Scientist: How does a binder cover exposed hydrophobic side chains on a set of strands while also accommodating the charged ones beside them? That is the problem on this secretion system C-terminal sorting domain-containing protein, from Bacteria candidate phyla.

The target sequence, possibly one domain of the protein: MPEVEQERGWDLGWLSFTNPTDGNLKVRYAYQRPTNLGIVGYDVQGRNCFSFHRRLSGQGTIGLDLTRLPEGVYLLRITEGDHQRIEKLVLLK

The starting 88-residue minibinder: MSEEIILALIKILMDLFEELKRRRDGRKKRYSERFFRKLLKQGSEAAEFFEEEAKKNPEIREELKEYKKQFEKFEKYVNEYFKRRRKQ

Computed backbone of the complex, before any changes:
Amino acid sequence: MPEVEQERGWDLGWLSFTNPTDGNLKVRYAYQRPTNLGIVGYDVQGRNCFSFHRRLSGQGTIGLDLTRLPEGVYLLRITEGDHQRIEKLVLLK
Amino acid sequence: MSEEIILALIKILMDLFEELKRRRDGRKKRYSERFFRKLLKQGSEAAEFFEEEAKKNPEIREELKEYKKQFEKFEKYVNEYFKRRRKQ
């Protein structure tokens, strides 16, 4: 009799970013294992405004330059390995 | 994808609504009236966009209905909150 395993991610550590941001988005991370980090930004209509992907481990800070984008609210799809979530980003200039 | 966007927008509206309510405490003043006005514009544009999308993708109708309901509440609150300042 097969059992369905509950999907389990590996330990991700954590990720944080400045919000609101002035357009210089600082992303801080701490990952105990190599993690494929994806951050994709969308406007409120779902149009892709920026993408960032990088394999990271340990801790550090990444700067993303979003100063070209107009002020407003954006949606961030954050992927960390096989985990995914949507976060609000407020851009204030 | 549209459904996910709409659900996220609803959550964002609720978060911002709570932020505006807490602003009466005087402890947090993170967003200006100008910013809230920009949000109303964004929210209205999103509603128009998803209305057209709903003609092609009827599966988003319930989420869109809920979004428009929450947006209307938010809009009324923003307008009332800041209107007295302008008229005074």
């Amino acid at each position: 009799m097969p059992e369905v395993e509950q999907e389990r991610g590996w330990d991700l550590g954590w990720l944080s970013f400045t919000n609101p941001t002035d357009g210089n988005l600082k992303v801080r991370y701490a990952y105990q294992r190599p993690t494929n980090l994806g951050i994709v930004g969308y406007d409120v209509q779902g149009r892709n405004c920026f993408s960032f992907h990088r394999r990271l481990s340990g801790q550090g800070t990444i700067g993303l330059d979003l100063t070209r984008l107009p002020e407003g609210v954006y949606l961030l799809r954050i992927t960390e390995g096989d985990h995914q979530r949507i976060e609000k980003l407020v851009l204030l200039k | 994808m549209s459904e996910e966007i709409i659900l996220a927008l609803i959550k964002i509206l609720m978060d911002l609504f709570e932020e505006l309510k807490r602003r009466r405490d005087g402890r947090k003043k993170r967003y200006s009236e100008r910013f809230f006005r920009k949000l109303l514009k964004q929210g209205s544009e999103a509603a128009e966009f998803f209305e057209e999308e709903a003609k092609k993708n009827p599966e988003i109708r319930e989420e869109l209905k809920e979004y428009k309901k929450q947006f209307e509440k938010f809009e009324k609150y923003v307008n009332e909150y800041f209107k007295r300042r302008r008229k005074q």

Colleague: All structures and binding outcomes here are computed, not measured. The binder mainly uses helices 1 and 3 to cover target Val44, Val73, Leu75 and Val90, near the charged Glu71, Arg77 and Lys88. Each round mutates the template, meaning the best binder so far.

Scientist: Binder Glu4 forms a salt bridge with target Arg77 and touches Ile86, while binder loop residue Tyr31 covers target Pro20, Val90 and Leu92. In helix 3, Lys38 and Phe49 meet target Glu71 and Gln45, respectively. Tighter or looser binding after E4M, Y31L, K38S and F49Y?

Colleague: Looser, by prediction, and the binder shifts. Its Met4 has no lasting contact, and Leu31 touches target Met1 and Leu92. Ser38 hydrogen-bonds to the target's Glu71 backbone, and Tyr49 stays on Gln45. The lost salt bridge and ring may both matter, but neither is isolated.

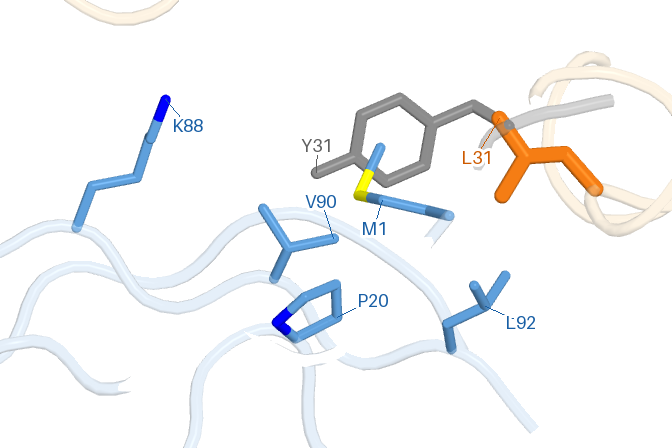
Y31L near target Met1, Pro20, Val90 and Leu92, with the old side chain gray, the new one orange and target residues blue. Dashes in these pictures mark polar contacts in a single prediction; the description keeps to bonds found in a majority of the models.

Scientist: Binder Asp15 and Arg30 graze target Lys88 and Leu92, respectively. In helix 3, Phe35 covers target Gly72, Val90 and Leu92, and Phe49 meets Gln45. What would you expect from D15P, R30F, F35L and F49L?

Colleague: Expect much weaker binding, with no reliable bound arrangement. Proline could disrupt helix 1, and the leucines offer less surface than the rings they replace.

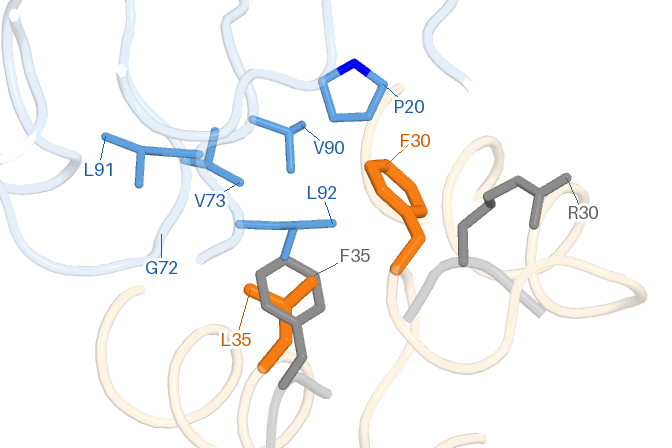
F35L and R30F with target Pro20, Gly72, Val90 and Leu92.

Scientist: Gly26, in binder helix 2, has no regular target partner. Would G26E be worth keeping?

Colleague: Yes, predicted binding improves greatly, and it enters the template. Glu26 has no partner either. Elsewhere, contacts form with target Gly46, Ile86 and Leu75, while two with Val90 and Val73 lapse. Replacing flexible glycine may steady the helix, but no direct contact explains the gain.

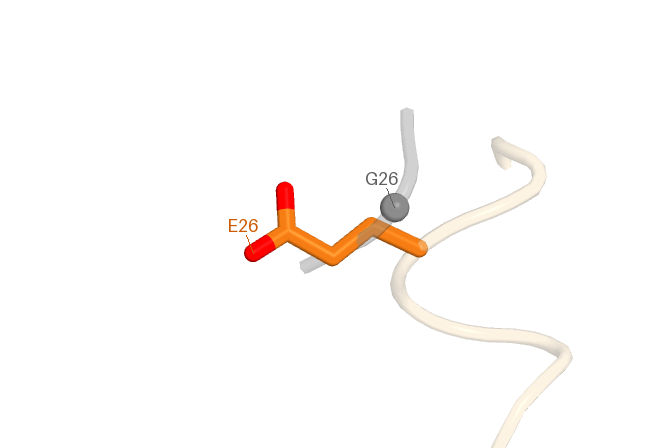
G26E, with the old binder laid onto the new pose and no target residue close enough to draw.

Scientist: Leu9, in binder helix 1, rests on target Val44 and Leu75. Gln42, in helix 3, touches target Val44 and hydrogen-bonds to the Val73 backbone. Tighter or looser after L9Y and Q42I?

Colleague: Much looser in the prediction. Tyr9 spreads across target Asp43, Val44, Val73, Tyr74 and Leu75 and bonds to the Val73 backbone, while Ile42 touches only Gly72. The binder shifts, perhaps because tyrosine is too bulky or isoleucine lacks glutamine's hydrogen-bonding side chain.

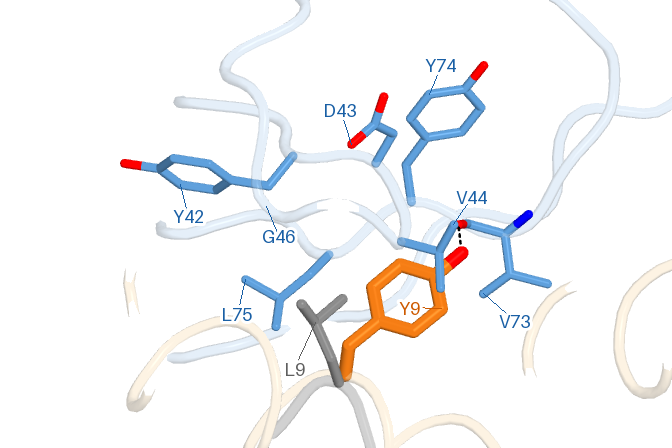
L9Y with target Asp43, Val44, Val73, Tyr74 and Leu75.

Scientist: Ala46, in binder helix 3, sits against target Val44. What would you expect from A46L?

Colleague: Expect far weaker binding, and no convincing complex. The helix probably lies too close to Val44 to accommodate leucine, however hydrophobic it is.

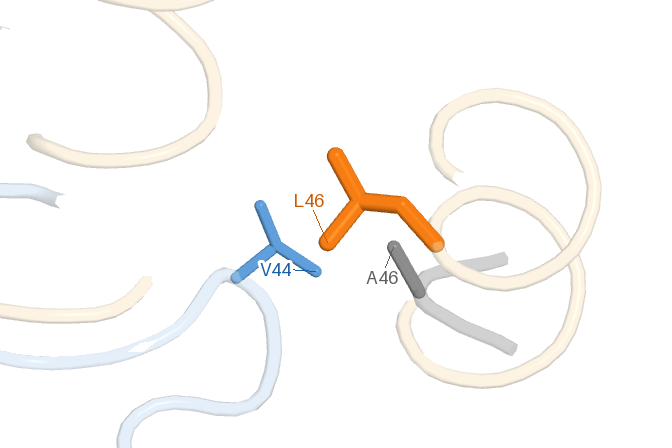
A46L beside target Val44.

Scientist: Ile12, in binder helix 1, touches target Leu75 and Lys88. Glu75, in helix 4, makes no lasting contact. Are I12M and E75K worth keeping?

Colleague: Yes, computed binding improves, and both carry forward. Met12 keeps those partners and adds target Val73 and Tyr74, while binder Lys75 stays unengaged. Methionine's long, flexible chain plausibly fits the strand surface better, though the pair shares the credit.

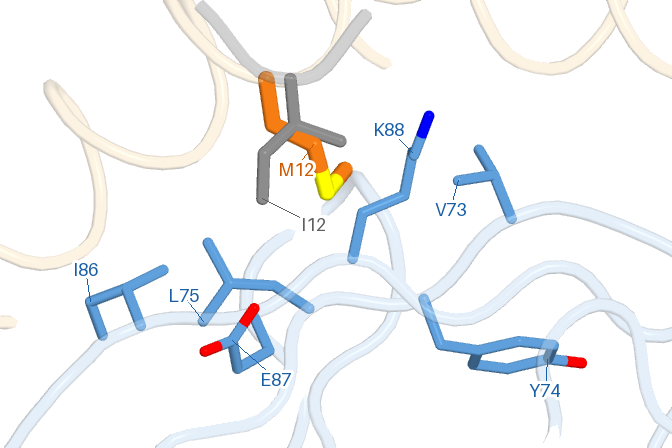
I12M with target Val73, Tyr74, Leu75 and Lys88.

Scientist: Glu3, in binder helix 1, has no consistent target contact. Tighter or looser after E3K?

Colleague: Neither, really, as modelled, so the template stands. Lys3 finds no partner either, which may be why reversing the charge matters little.

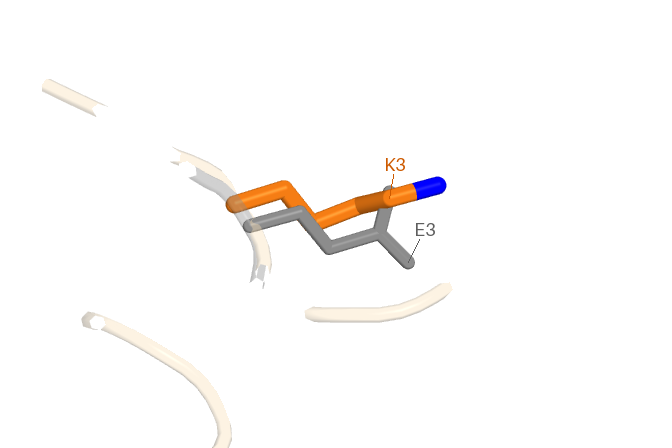
E3K, with no target residue near enough to draw.

Scientist: Arg23, in a binder loop, also lacks a regular partner. What would you expect from R23F?

Colleague: Expect roughly unchanged binding, so it isn't adopted. The ring apparently finds no target surface to settle against.

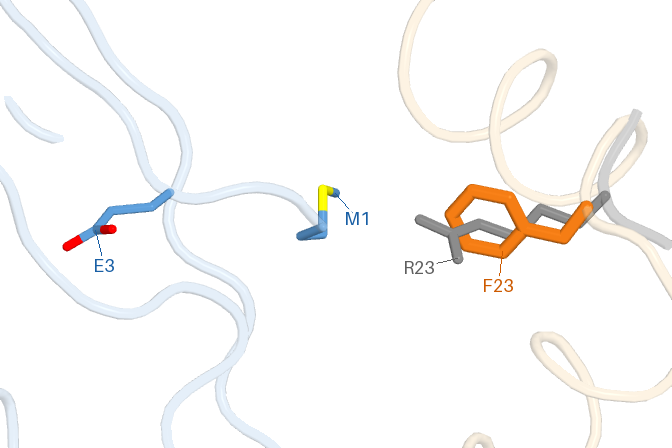
R23F with target Met1 and Glu3.

Scientist: Glu19, in binder helix 1, forms a salt bridge with target Lys88, and binder Ala46 meets target Val44. Would E19K with A46R be worth keeping?

Colleague: No, predicted binding declines sharply, and the binder moves. Lys19 loses the bridge, while Arg46 lies against target Gln45 and the similarly charged Arg47. Lost attraction, repulsion and crowding could all contribute.

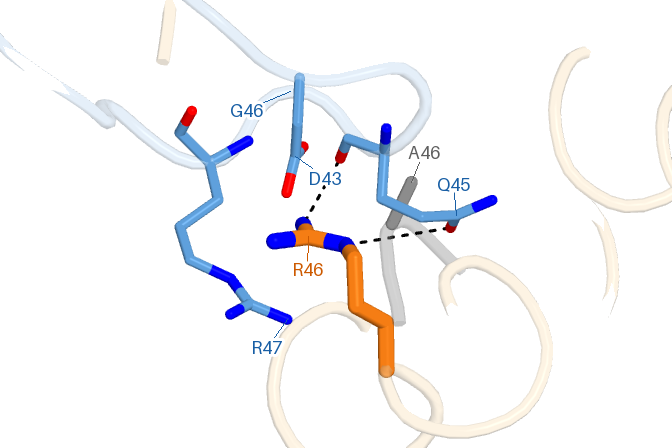
A46R with target Asp43, Gln45, Gly46 and Arg47, the old binder laid onto the new pose.

Scientist: In this template, Glu4 of binder helix 1 hydrogen-bonds to target Gln84. Tighter or looser after E4N?

Colleague: Looser, by prediction. Asn4 holds no contact, and binder Met12 loses target Val73. The shorter, neutral side chain probably cannot reach glutamate's partner.

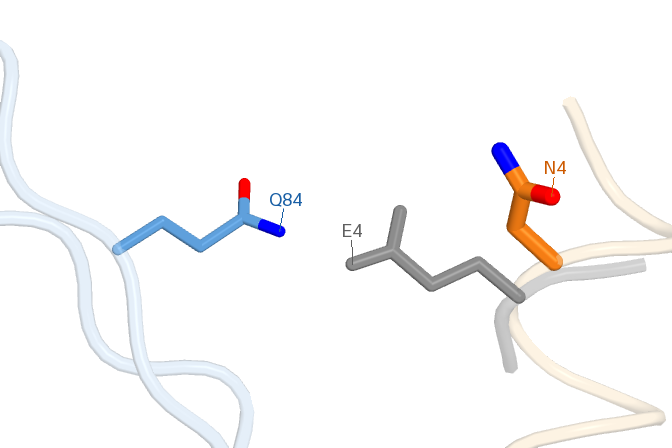
E4N beside target Gln84.

Scientist: The binder's terminal Met1 touches target Gly46, and Glu45 in helix 3 touches target Gln45. Leu64 and Arg85, in helix 4, have no stable target contacts. What would you expect from M1L, E45D, L64R and R85K?

Colleague: Expect stronger binding, probably, and all four join the template. Leu1 touches target Tyr42 as well as Gly46, Asp45 keeps target Gln45, and binder Lys38 picks up target Glu71. Arg64 and Lys85 remain unengaged. Leucine against an aromatic ring is a plausible benefit, but it isn't tested alone.

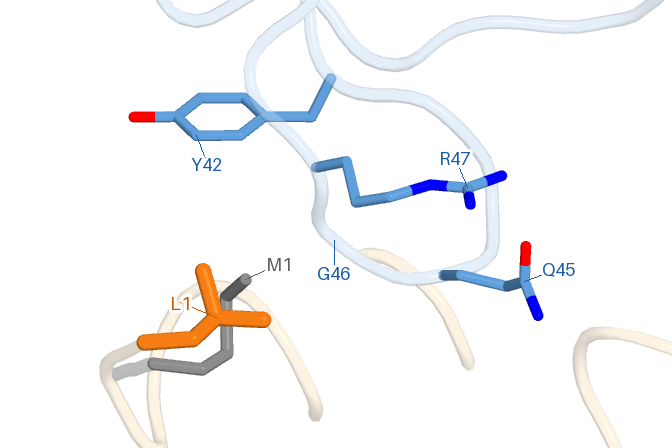
M1L with target Tyr42, Gln45, Gly46 and Arg47.

Scientist: Binder Ala46 still rests on target Val44. Would A46L be worth keeping on this template?

Colleague: No, modelled binding again falls steeply, without a dependable placement. The same result on two templates supports the idea that space here is tight.

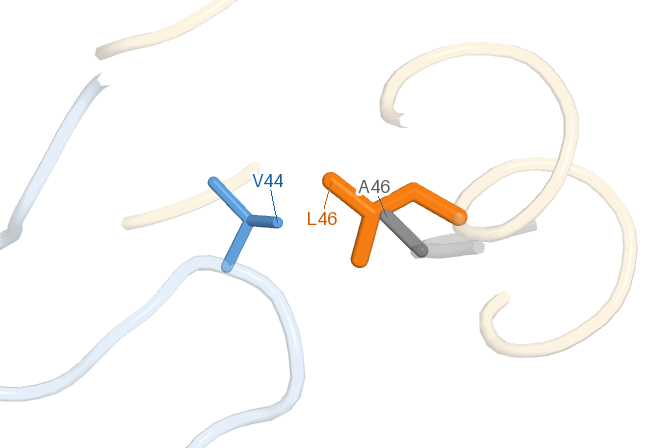
A46L next to target Val44.

Scientist: Glu62, in binder helix 4, doesn't steadily engage the target. Tighter or looser after E62R?

Colleague: Neither, really, in the prediction, so the template stays. Arg62 gains no partner, and binder Leu16 loses target Lys88, seemingly at little cost.

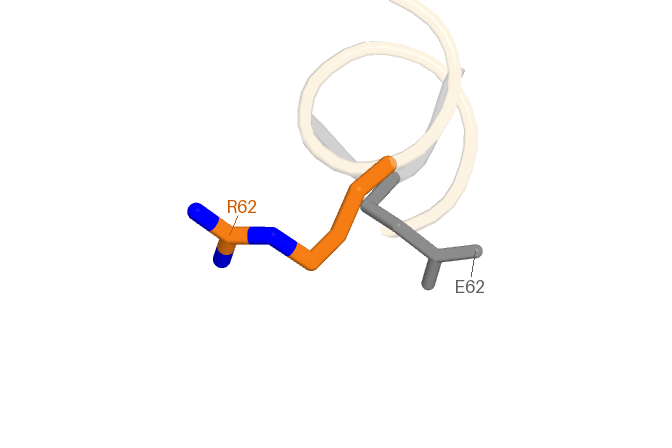
E62R, with no target residue within drawing range.

Scientist: Ala54, in binder helix 3, has no lasting target contact either. What would you expect from A54G?

Colleague: Expect much weaker binding. Gly54 has no partner, yet contacts rearrange: some form with target Val90 and Gln45, while helix 1 loses contacts with Arg77, Tyr74 and Val44. Glycine may loosen helix 3 and disturb the fold, although the contacts alone don't establish that.

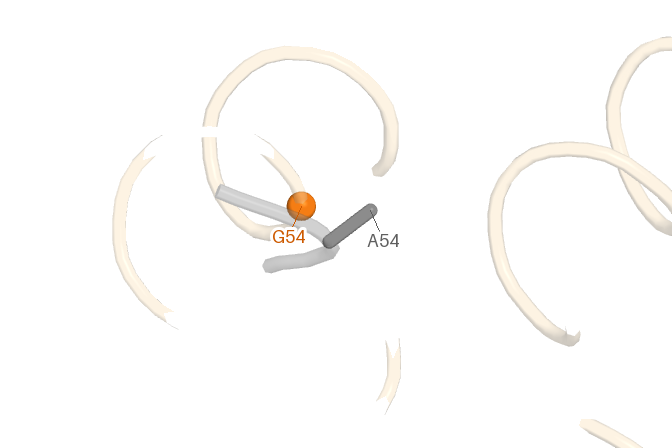
A54G, with the old binder laid onto the new pose and no target residue near enough to show.

Scientist: Binder Met12 spans target Val73, Tyr74, Leu75 and Lys88, and Leu16, a turn along, shares Val73 and Lys88. Binder Asp45 and Phe49 meet target Gln45, with Phe49 also on Gly46. Are M12F, L16I, D45N and F49S worth keeping?

Colleague: No, computed binding declines greatly, leaving no trustworthy contacts to read. Rigid phenylalanine or beta-branched isoleucine may fit poorly, and serine gives up a broad packing surface. Their effects can't be separated.

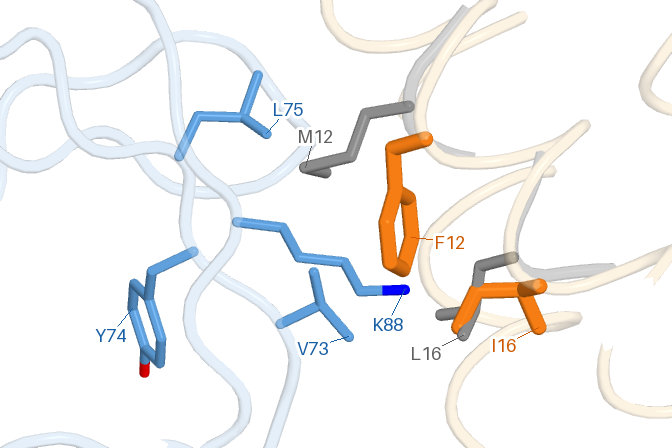
M12F and L16I with target Val73, Tyr74, Leu75 and Lys88.

Scientist: Binder Glu19 pairs with target Lys88. Tighter or looser after E19S alone?

Colleague: Far looser, as predicted, with no well-defined complex. Serine is short and uncharged. Together with the round containing E19K, this suggests that the salt bridge helps hold the binder in place.

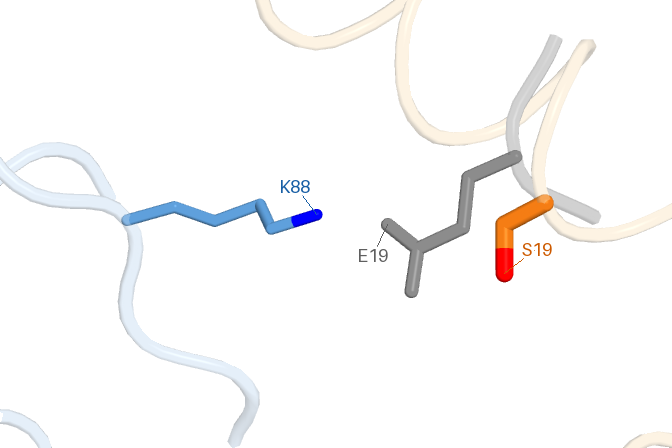
E19S beside target Lys88.

Scientist: Binder Leu1 touches target Tyr42 and Gly46, and Ala8 in helix 1 touches target Ile86. Binder Phe35 covers target Gly72, Val90 and Leu92, while Phe49 covers Gln45 and Gly46. What would you expect from L1M, A8R, F35R and F49Y?

Colleague: Expect far weaker binding, with no credible placement. The likeliest cause is two charged arginines facing hydrophobic patches, though no single mutation can be blamed.

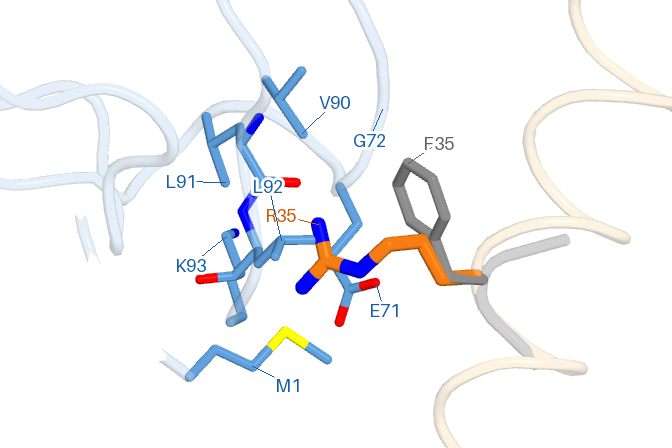
F35R with target Glu71, Gly72, Val90 and Leu92, the variant laid onto the earlier design's pose.

Scientist: Which design comes out best overall?

Colleague: The one carrying M1L, I12M, G26E, E45D, L64R, E75K and R85K, which is predicted to bind far better than the start.

Its sequence: LSEEIILALIKMLMDLFEELKRRRDERKKRYSERFFRKLLKQGSDAAEFFEEEAKKNPEIREERKEYKKQFEKFKKYVNEYFKRKRKQ

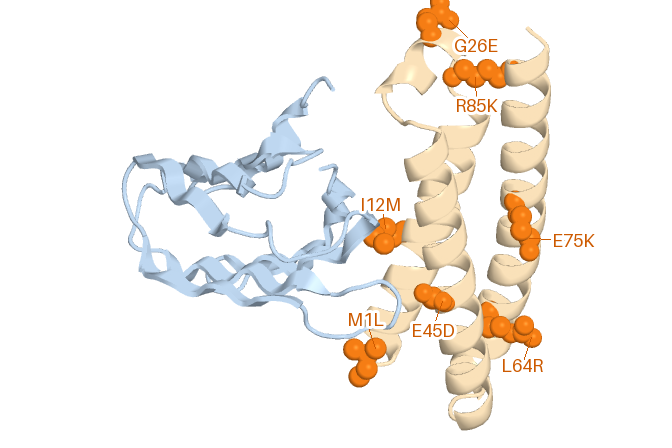
The final complex, with the target pale blue, the binder pale orange and side chains that differ from the start as orange spheres.

Scientist: So what does this target want from a binder?

Colleague: The predictions favor a hydrophobic face along helix 1: Leu9 and Leu13 on target Val44, flexible Met12 across target Val73 to Leu75, and Leu16 on Val73 and Lys88. Binder Leu1 and Ile5 extend it to target Tyr42. Long acidic side chains flank that face, with Glu4 reaching target Arg77 and Gln84, and Glu19 pairing with target Lys88. Single mutations support both glutamates.

On helix 3, they favor small Ala46 against target Val44. The best design also keeps aromatic Phe35 over target Val90 and Leu92, Phe49 over target Gln45 and Gly46, and Gln42 bonded to the target's Val73 backbone, although evidence for those three comes only from combined mutations.

The predictions argue against bulk at binder position 46 and against losing either acid. Less directly, they discourage proline in helix 1 and arginine facing hydrophobic or positive patches. Charge reversals at binder positions 3 and 62 matter little, but glycine is disfavored at helical positions 26 and 54, even without direct target contact.